Client: The target is the 3D domain-containing protein from Listeria, possibly just one domain of it, and the design is a minibinder of 80 residues.

Target sequence: MQVNTEKINKTRDIKKSENSAENDWQTGEFTAYYPANNALQGGTVTAKGDNLCDSLYYHGYQIVAAPPEIPFDTILEIEVDGQVIKAIVRDRGGAIKGNKFDIAMSNKANAYEFGRKNGRWRIVE

Starting design: EEDDSELSEEEDQEIYQAARRFERKNPGGSRDIYPDKDGYYVLRYDPNGNYENEQEFYFKTEAAAARWFYRNMVLPALAQ

Computed backbone of the complex, before any changes:
């Protein structure tokens, strides 16, 4: 009899819908930005002083802007388009709140090609 | 009525420099203008950190979005 096993699996799926534990993924909305000194961007330097023209990475983690509820230097995993990146919170933005994140990229073309996407994130450290 | 013409280099830098002063005075208040499906959007946030009243404003061009942000968020905050 395999029927009882199926019911147990369905019950477990319901339990995971709102877990914010460090190992659990949360939904989020992701955009991308690029370093530029123009009207469309906020410059080339992150809130923590990183120069994005020198590197998109801090200690091997890709720089992101995150909501103020997530402390600077928090390590995240971000899943979008079936890809997982390891990121670190080094920046802020007025539009970056709630479950919205902004991923640092090298130029306008890359950032605009990324666009505005739904994905998942979790805190790793 | 918003001007949709492309930003001149002079206007672009005027907006950029004002937004930098705005950002230094209002951490977390930087301008965020992003592409969306058929246009661009600007997110209006509370400069005092109260994010409960988010509003998205949509524009057909980057220039219109940048000018709106400048006139409606940057300049008023700098005048305080």

How does the design sit?

Consultant: Every structure and outcome here is computed, with no affinity measured. The binder's first helix lies along the target's loop at Asn37 to Gly43. The following loop and the binder's strands meet the target around Gly94, Ala95 and Asp102, and reach its Lys100, Tyr112 and Arg116. The binder's second helix touches target Leu40, Lys108 and Tyr112. Each round compares a substitution in the binder with the template, meaning the best design so far.

Client: What's the predicted effect of p.Glu62His on binding to the target?

Consultant: Negative, and strongly so. In the second helix, Glu62 rests against target Leu40, forms a salt bridge with Lys108 and hydrogen-bonds to Tyr112. The histidine variant has no reliable placement. Histidine is shorter and lacks the negative charge, so losing the salt bridge is a plausible cause.

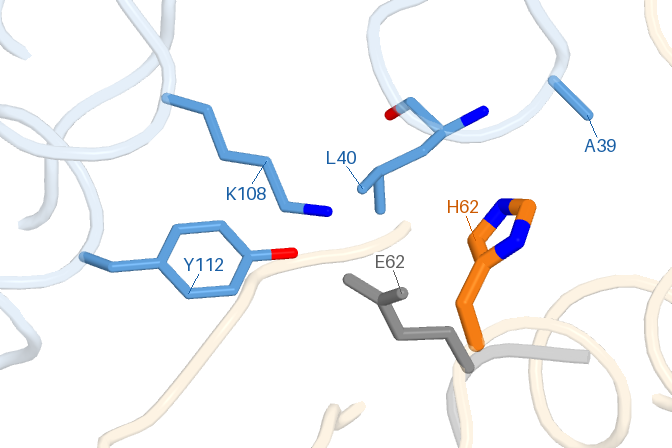
p.Glu62His near target Leu40, Lys108 and Tyr112, with the old side chain gray, the new one orange and target residues blue, as in all close-ups. Here and below, any dashes link polar atoms that lie close in one sampled model; the discussion ignores those that don't recur across predictions.

Client: What does p.Arg31Tyr do to affinity for the target?

Consultant: It is predicted to reduce it sharply. From the binder's loop, Arg31 lies against target Gln41 and hydrogen-bonds to its backbone. With tyrosine, the docking becomes uncertain. A rigid ring probably cannot reproduce arginine's flexible reach to that backbone.

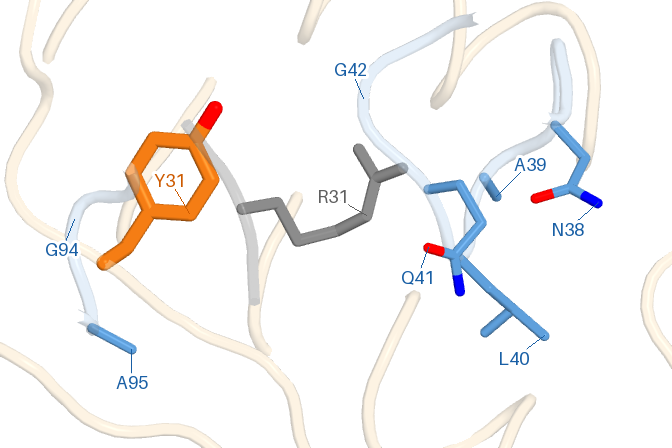
p.Arg31Tyr laid onto the template's pose, near target Asn38 to Gly42, Gly94 and Ala95.

Client: Does the p.Gly28Leu variant weaken or strengthen the association with the target?

Consultant: It does neither in the predictions. Gly28, in the same loop, only grazes target Arg92 to Gly94, and leucine merely brushes Gly94 and Lys97. Binder Tyr45 gains contact with target Lys97 while binder Tyr16 leaves target Gly43. The position seems too peripheral for the added bulk to matter, and glycine stays.

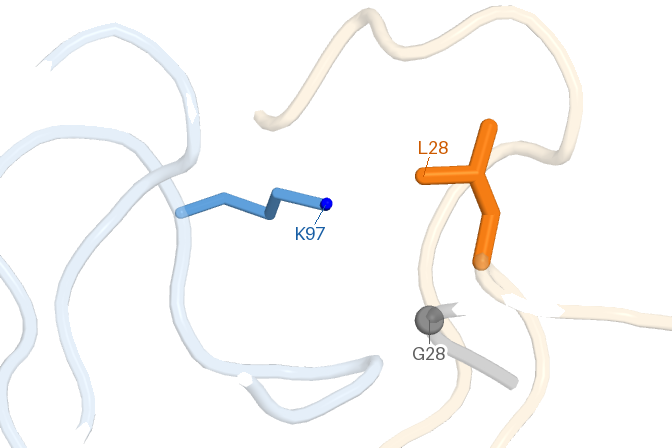
p.Gly28Leu near target Lys97, with the old binder laid onto the new pose.

Client: What's the effect of p.Arg31Phe on binding?

Consultant: Strongly negative, as modelled. No dependable pose emerges. Phenylalanine's side chain has no donor to replace arginine's hydrogen bond to the backbone of target Gln41, and neither aromatic ring tried here appears to suit the site.

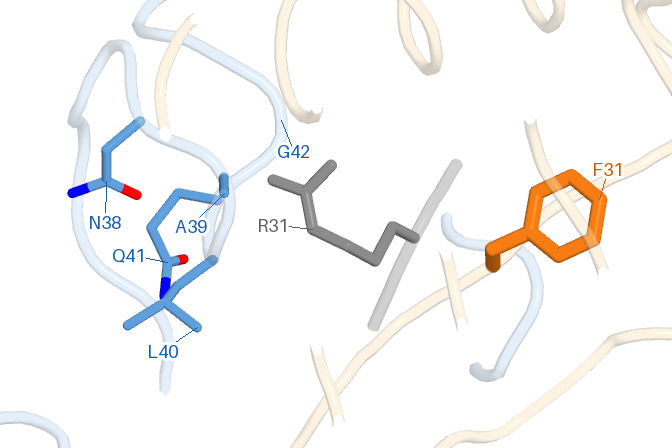
p.Arg31Phe laid onto the template's pose, near target Asn38 to Gly42.

Client: What does p.Asp32Gln do to affinity?

Consultant: It leaves predicted affinity about where it was. Asp32, another loop residue, touches target Ala95 and hydrogen-bonds to the backbone of Gly94 and Ala95, but sits near the like charge of target Asp102. Glutamine removes that repulsion along with the hydrogen bonds, and simply leans on Gly94. Binder Glu54 gains a salt bridge to target Lys100, while binder Tyr16 loses target Gly43. Gains and losses may cancel, and the template is unchanged.

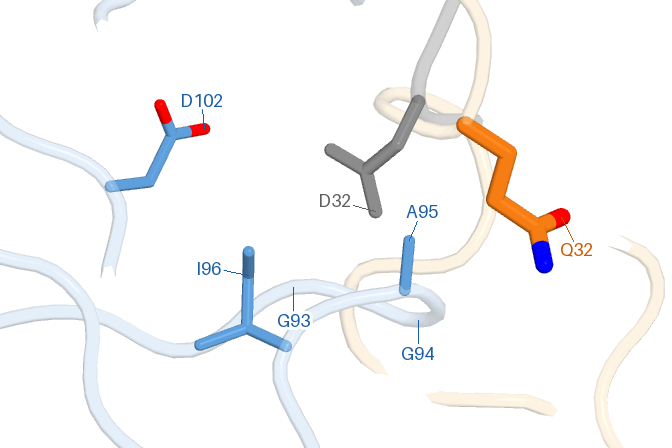
p.Asp32Gln beside target Gly93 to Ile96 and Asp102.

Client: Does p.Ala66Asp weaken or strengthen the association?

Consultant: It weakens the predicted association. Ala66, in the second helix, makes only glancing contact with target Ala39 and Leu40. The aspartate variant cannot be placed with confidence. A charge beside those nonpolar side chains is probably costly, since it would shed water without gaining a partner.

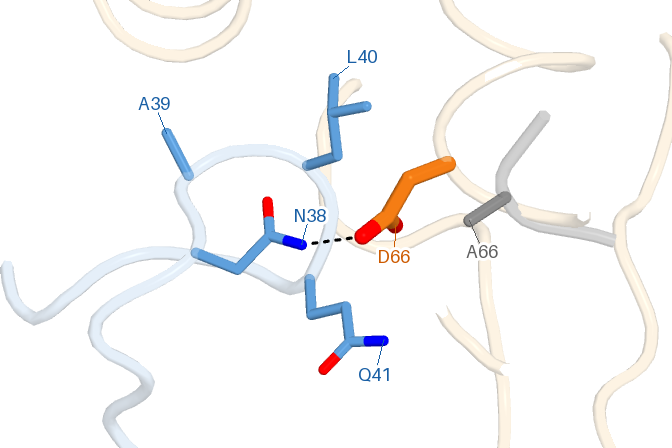
p.Ala66Asp near target Asn38 to Gln41.

Client: What's the effect of p.Ile33Met?

Consultant: Negative, by prediction. Ile33, in the first strand, sits against target Leu40, and methionine leaves the pose in doubt. Both are hydrophobic, so shape may be the issue: branched isoleucine favors strands and offers a firmer surface than flexible methionine.

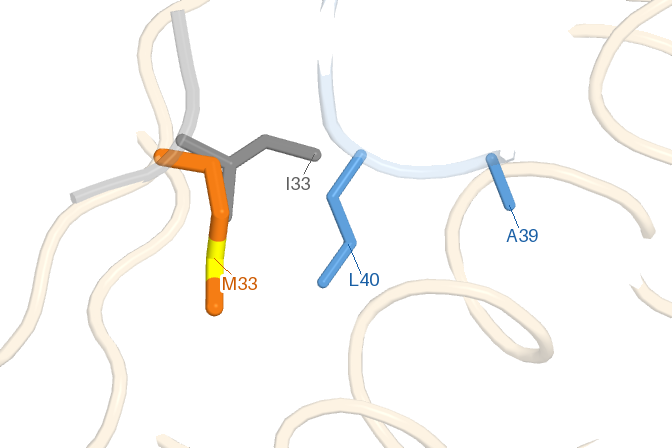
p.Ile33Met beside target Ala39 and Leu40.

Client: What does p.Arg31Met do to affinity?

Consultant: It reduces the computed affinity, though less severely than the aromatics, and again there is no trustworthy pose. Methionine keeps much of arginine's length and flexibility but cannot donate a hydrogen bond to the backbone of target Gln41. That suggests the charged tip matters.

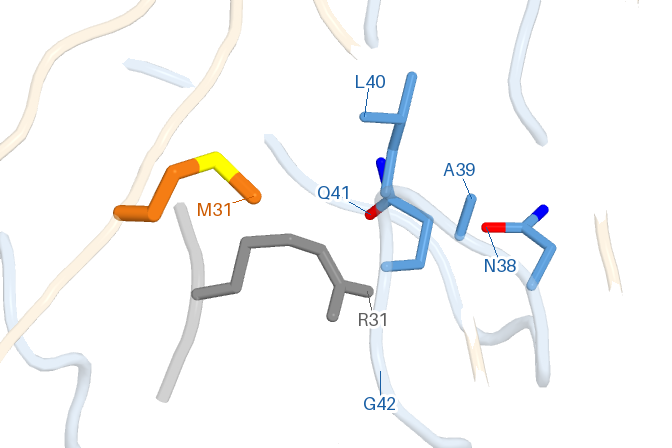
p.Arg31Met near target Asn38 to Gly42.

Client: Does p.Gln13Met weaken or strengthen the association?

Consultant: It is expected to weaken it. Gln13, in the first helix, hydrogen-bonds to the backbone of target Asn37. Methionine is similar in size but lacks the amide, which may explain why this variant finds no convincing position on the target.

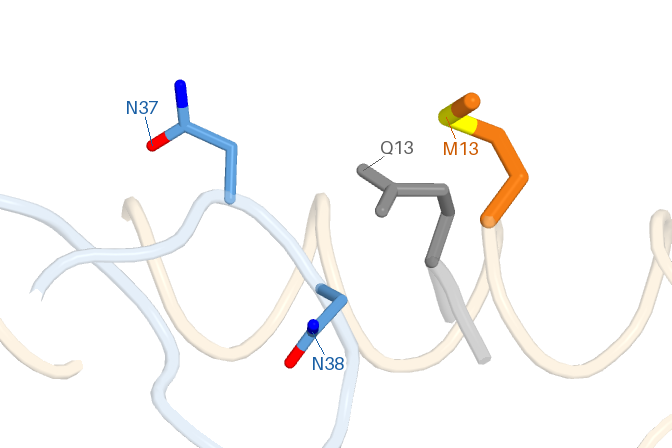
p.Gln13Met beside target Asn37 and Asn38.

Client: What's the effect of p.Asp32Asn on binding?

Consultant: Positive in the predictions, so this becomes the template. Asparagine gives up aspartate's hydrogen bonds to target Gly94 and Ala95, rests on Gly94, and removes the negative charge near target Asp102. Binder Glu54 gains a salt bridge to target Lys100, and binder Tyr45 meets target Lys97. Glutamine also removed the charge and gained that bridge without a net benefit, so I infer that the shorter side chain matters too.

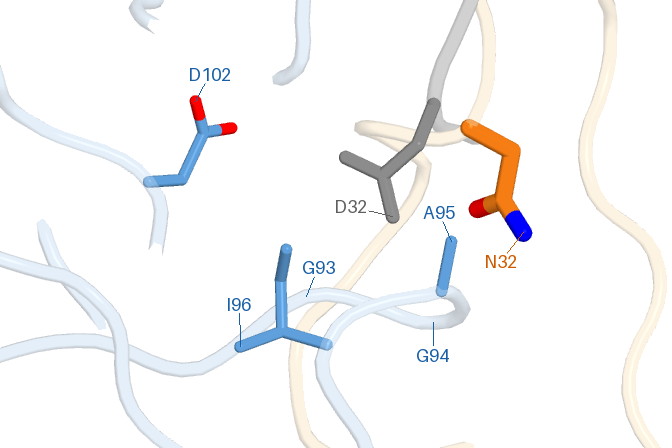
p.Asp32Asn beside target Gly93 to Ile96 and Asp102.

Client: What does p.Tyr41Phe do to affinity?

Consultant: It reduces predicted affinity. In the current template, Tyr41 in the second strand lies against target Arg116 and hydrogen-bonds to it. Phenylalanine contacts target Tyr112 instead, and the binder shifts. New contacts appear, including a salt bridge from binder Arg44 to target Glu29, but Arg44 also nears the like charge of target Lys100. Binder Asn32, Ile33 and Tyr34 lose interactions with target Gly94, Leu40 and Asp102, respectively. The hydroxyl seems to help hold the binder in register.

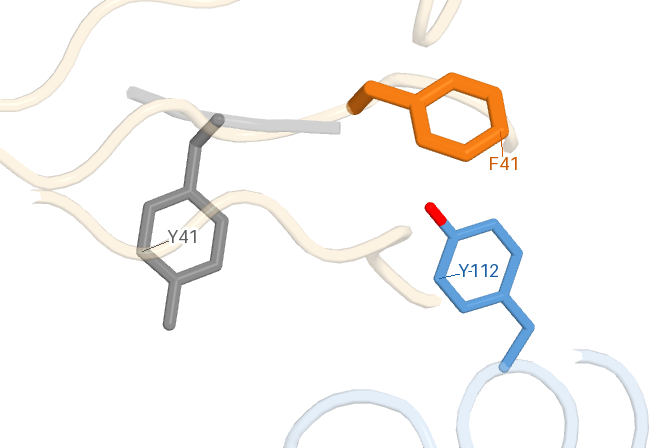
p.Tyr41Phe near target Tyr112, with the old binder laid onto the new pose.

Client: Does p.Arg31Leu weaken or strengthen the association?

Consultant: It weakens it greatly, as modelled. In this template, Arg31 lies against target Tyr33 and Gly42, whereas leucine holds no lasting contact. Binder Asn32 also loses target Gly94, though binder Tyr16 picks up Gly42. Taken with the other replacements, this suggests the site needs both reach and a polar end.

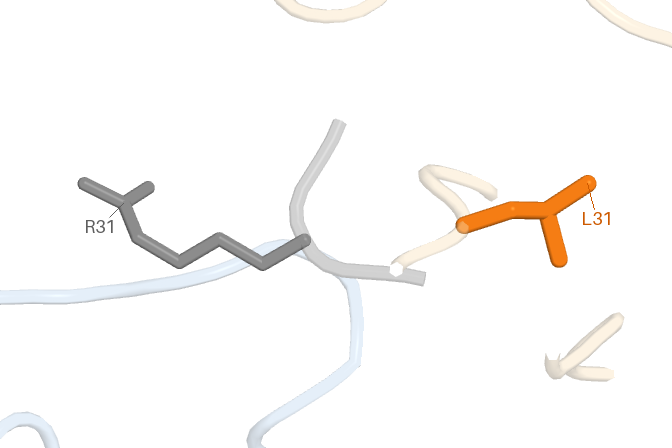
p.Arg31Leu with the old binder laid onto the new pose and no target residue near enough to draw.

Client: What's the effect of p.Tyr16Leu on binding?

Consultant: Negative, by prediction. From the first helix, Tyr16 covers target Asn37, Asn38 and Gly43 and hydrogen-bonds to Asn37. Leucine still touches both asparagines, plus Gly42, but cannot make that bond. Binder Arg20 gains hydrogen bonds to target Asn37 and the Gly42 backbone, apparently too little to replace a broad ring with a polar tip.

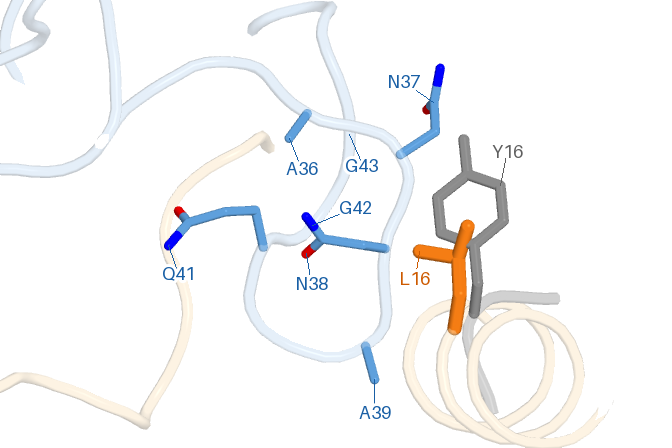
p.Tyr16Leu against the target loop that includes Asn37, Asn38, Gly42 and Gly43.

Client: What does p.Tyr45Asn do to affinity?

Consultant: It raises predicted affinity and is carried forward alongside Asn32. Tyr45, in a loop after the second strand, touches target Gly94 and Lys97 and hydrogen-bonds to Lys97. Asparagine only skims Gly94, Ala95 and Lys97, while binder Tyr51 gains a hydrogen bond to target Glu69. The direct contacts do not explain the improvement, though a smaller residue may let the neighboring surfaces settle together.

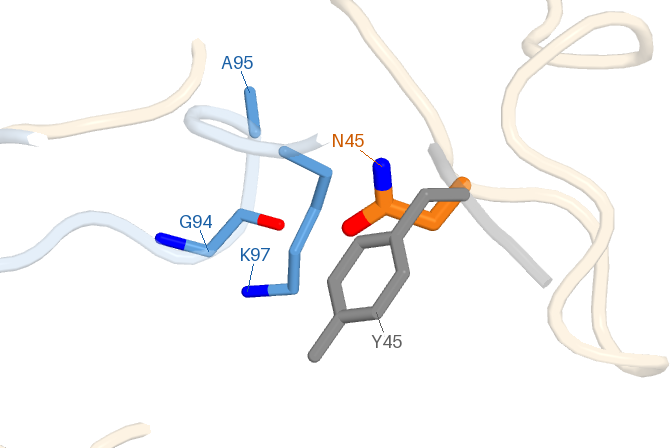
p.Tyr45Asn near target Gly94, Ala95 and Lys97.

Client: Does p.Pro35Arg weaken or strengthen the association?

Consultant: It strengthens the predicted association and joins the template. Proline and arginine at this first-strand position both lie against target Tyr112. Around them, binder Arg31, Tyr34 and Asp36 gain packing with target Gly42, Ala95 and Arg116, respectively, while binder Tyr34 leaves target Asp102 and binder Tyr41 loses its hydrogen bond to Arg116. Arginine's long, positive side chain can pair well with an aromatic ring, which may account for the gain.

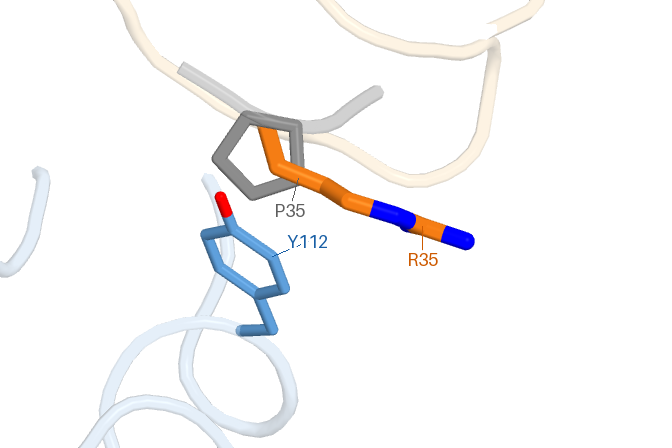
p.Pro35Arg beside target Tyr112.

Client: What's the effect of p.Ser30Thr on binding?

Consultant: Negative, as computed. In this template, the loop backbone at Ser30 hydrogen-bonds to the backbone of target Arg92 and Gly94, and the serine touches and hydrogen-bonds to target Asp102. Threonine loses all this and just grazes target Gly42. Binder Gly29, Asn32 and Tyr34 also lose contacts along target Asp91 to Ala95, although Tyr34 regains Asp102 and binder Tyr41 bonds to target Arg116 again. The extra methyl group probably crowds a snug site.

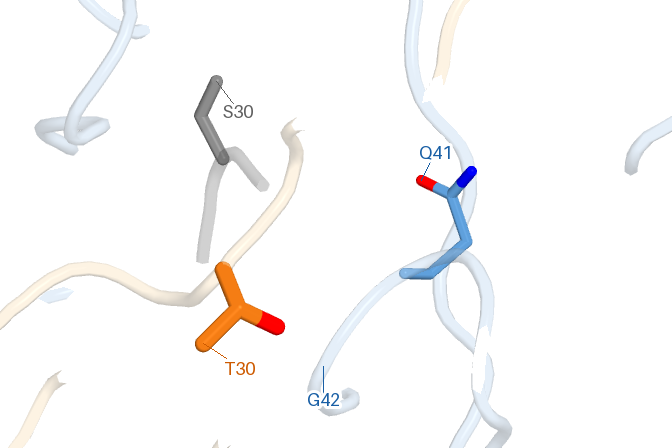
p.Ser30Thr near target Gln41 and Gly42, with the old binder laid onto the new pose.

Client: What does p.Ile15Ala do to affinity?

Consultant: It reduces predicted affinity by a wide margin. Ile15, in the first helix, contacts target Ala39, and so does alanine. The larger change is in the binder's loop: Ser30 loses its links to target Arg92 and Asp102, while Asn32 bonds to the backbone of target Ala39 and Leu40. Isoleucine's bulk may keep helix and loop suitably spaced.

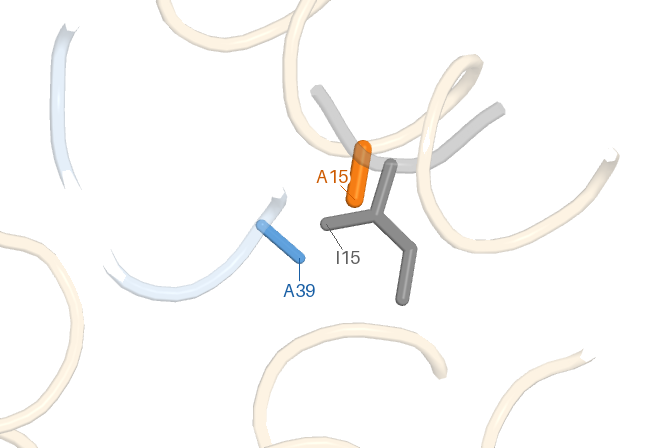
p.Ile15Ala beside target Ala39.

Client: Does p.Arg35Gln weaken or strengthen the association?

Consultant: It weakens it considerably in the predictions. Glutamine still touches target Tyr112, but the binder moves. Binder Gly29 loses its hydrogen bond to target Asp91, and binder Ser30 those to target Arg92 and Asp102. New contacts, such as a backbone bond from binder Gly28 to target Gly93, do not appear to compensate. Arginine's charge or length may steady the whole arrangement.

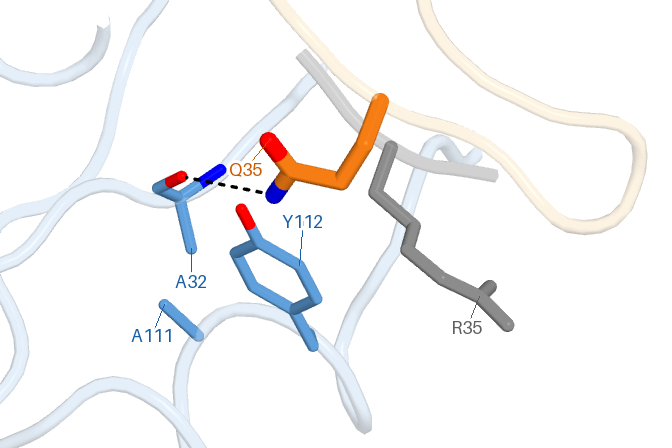
p.Arg35Gln near target Ala32, Ala111 and Tyr112.

Client: What's the effect of p.Arg35Ser on binding?

Consultant: Strongly negative, as modelled. Serine also keeps contact with target Tyr112, but binder Ser30 loses its backbone bond to target Arg92 and its packing on Asp102, and binder Arg31 its bond to the backbone of target Asn38. Gains elsewhere include binder Tyr34 touching target Ile96. Every residue tried here reaches Tyr112, so that contact alone cannot explain arginine's advantage.

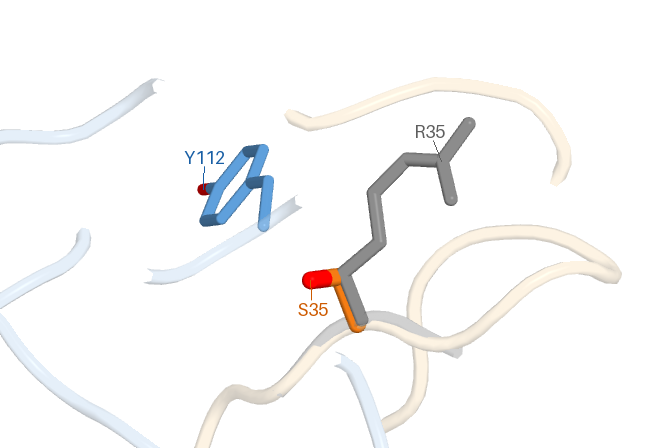
p.Arg35Ser beside target Tyr112.

Client: Which design comes out best overall?

Consultant: The one combining p.Asp32Asn, p.Tyr45Asn and p.Pro35Arg. Its interface is modelled with confidence, and it is predicted to bind far better than the start. In this model, Asn45 hydrogen-bonds to the backbone of target Gly94.

Final design: EEDDSELSEEEDQEIYQAARRFERKNPGGSRNIYRDKDGYYVLRNDPNGNYENEQEFYFKTEAAAARWFYRNMVLPALAQ

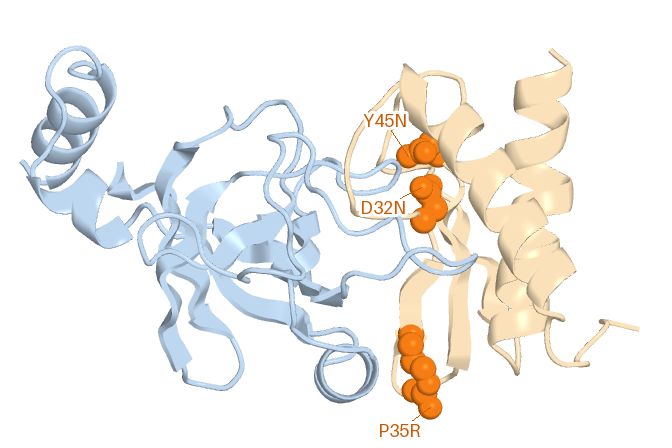
The whole final complex, with the target pale blue, the binder pale orange and the side chains that differ from the start as orange spheres.

Client: So what does this target want from a binder?

Consultant: The predictions favor a loop that hydrogen-bonds closely to the target's exposed backbone. That means small Ser30 by target Arg92, Gly94 and Asp102, long, charged Arg31 reaching target Asn38 to Gly42, and short, neutral asparagines at binder positions 32 and 45 beside target Gly94.

Along target Asn37 to Leu40, they favor hydrogen bonding from binder Gln13 and Tyr16 and branched hydrophobic bulk from binder Ile15 and Ile33. On the other side, they favor binder Arg35 against target Tyr112, Tyr41 against target Arg116, and acidic Glu62 paired with target Lys108. Binder Asp36, Glu54 and Glu56 add salt bridges to target Arg116 and Lys100, though none was varied.

The predictions argue against aromatic or nonpolar residues at binder position 31, extra bulk at 30, a negative charge at 66, shorter side chains at 15 or 35, and replacing the polar groups at 13, 16, 41 or 62.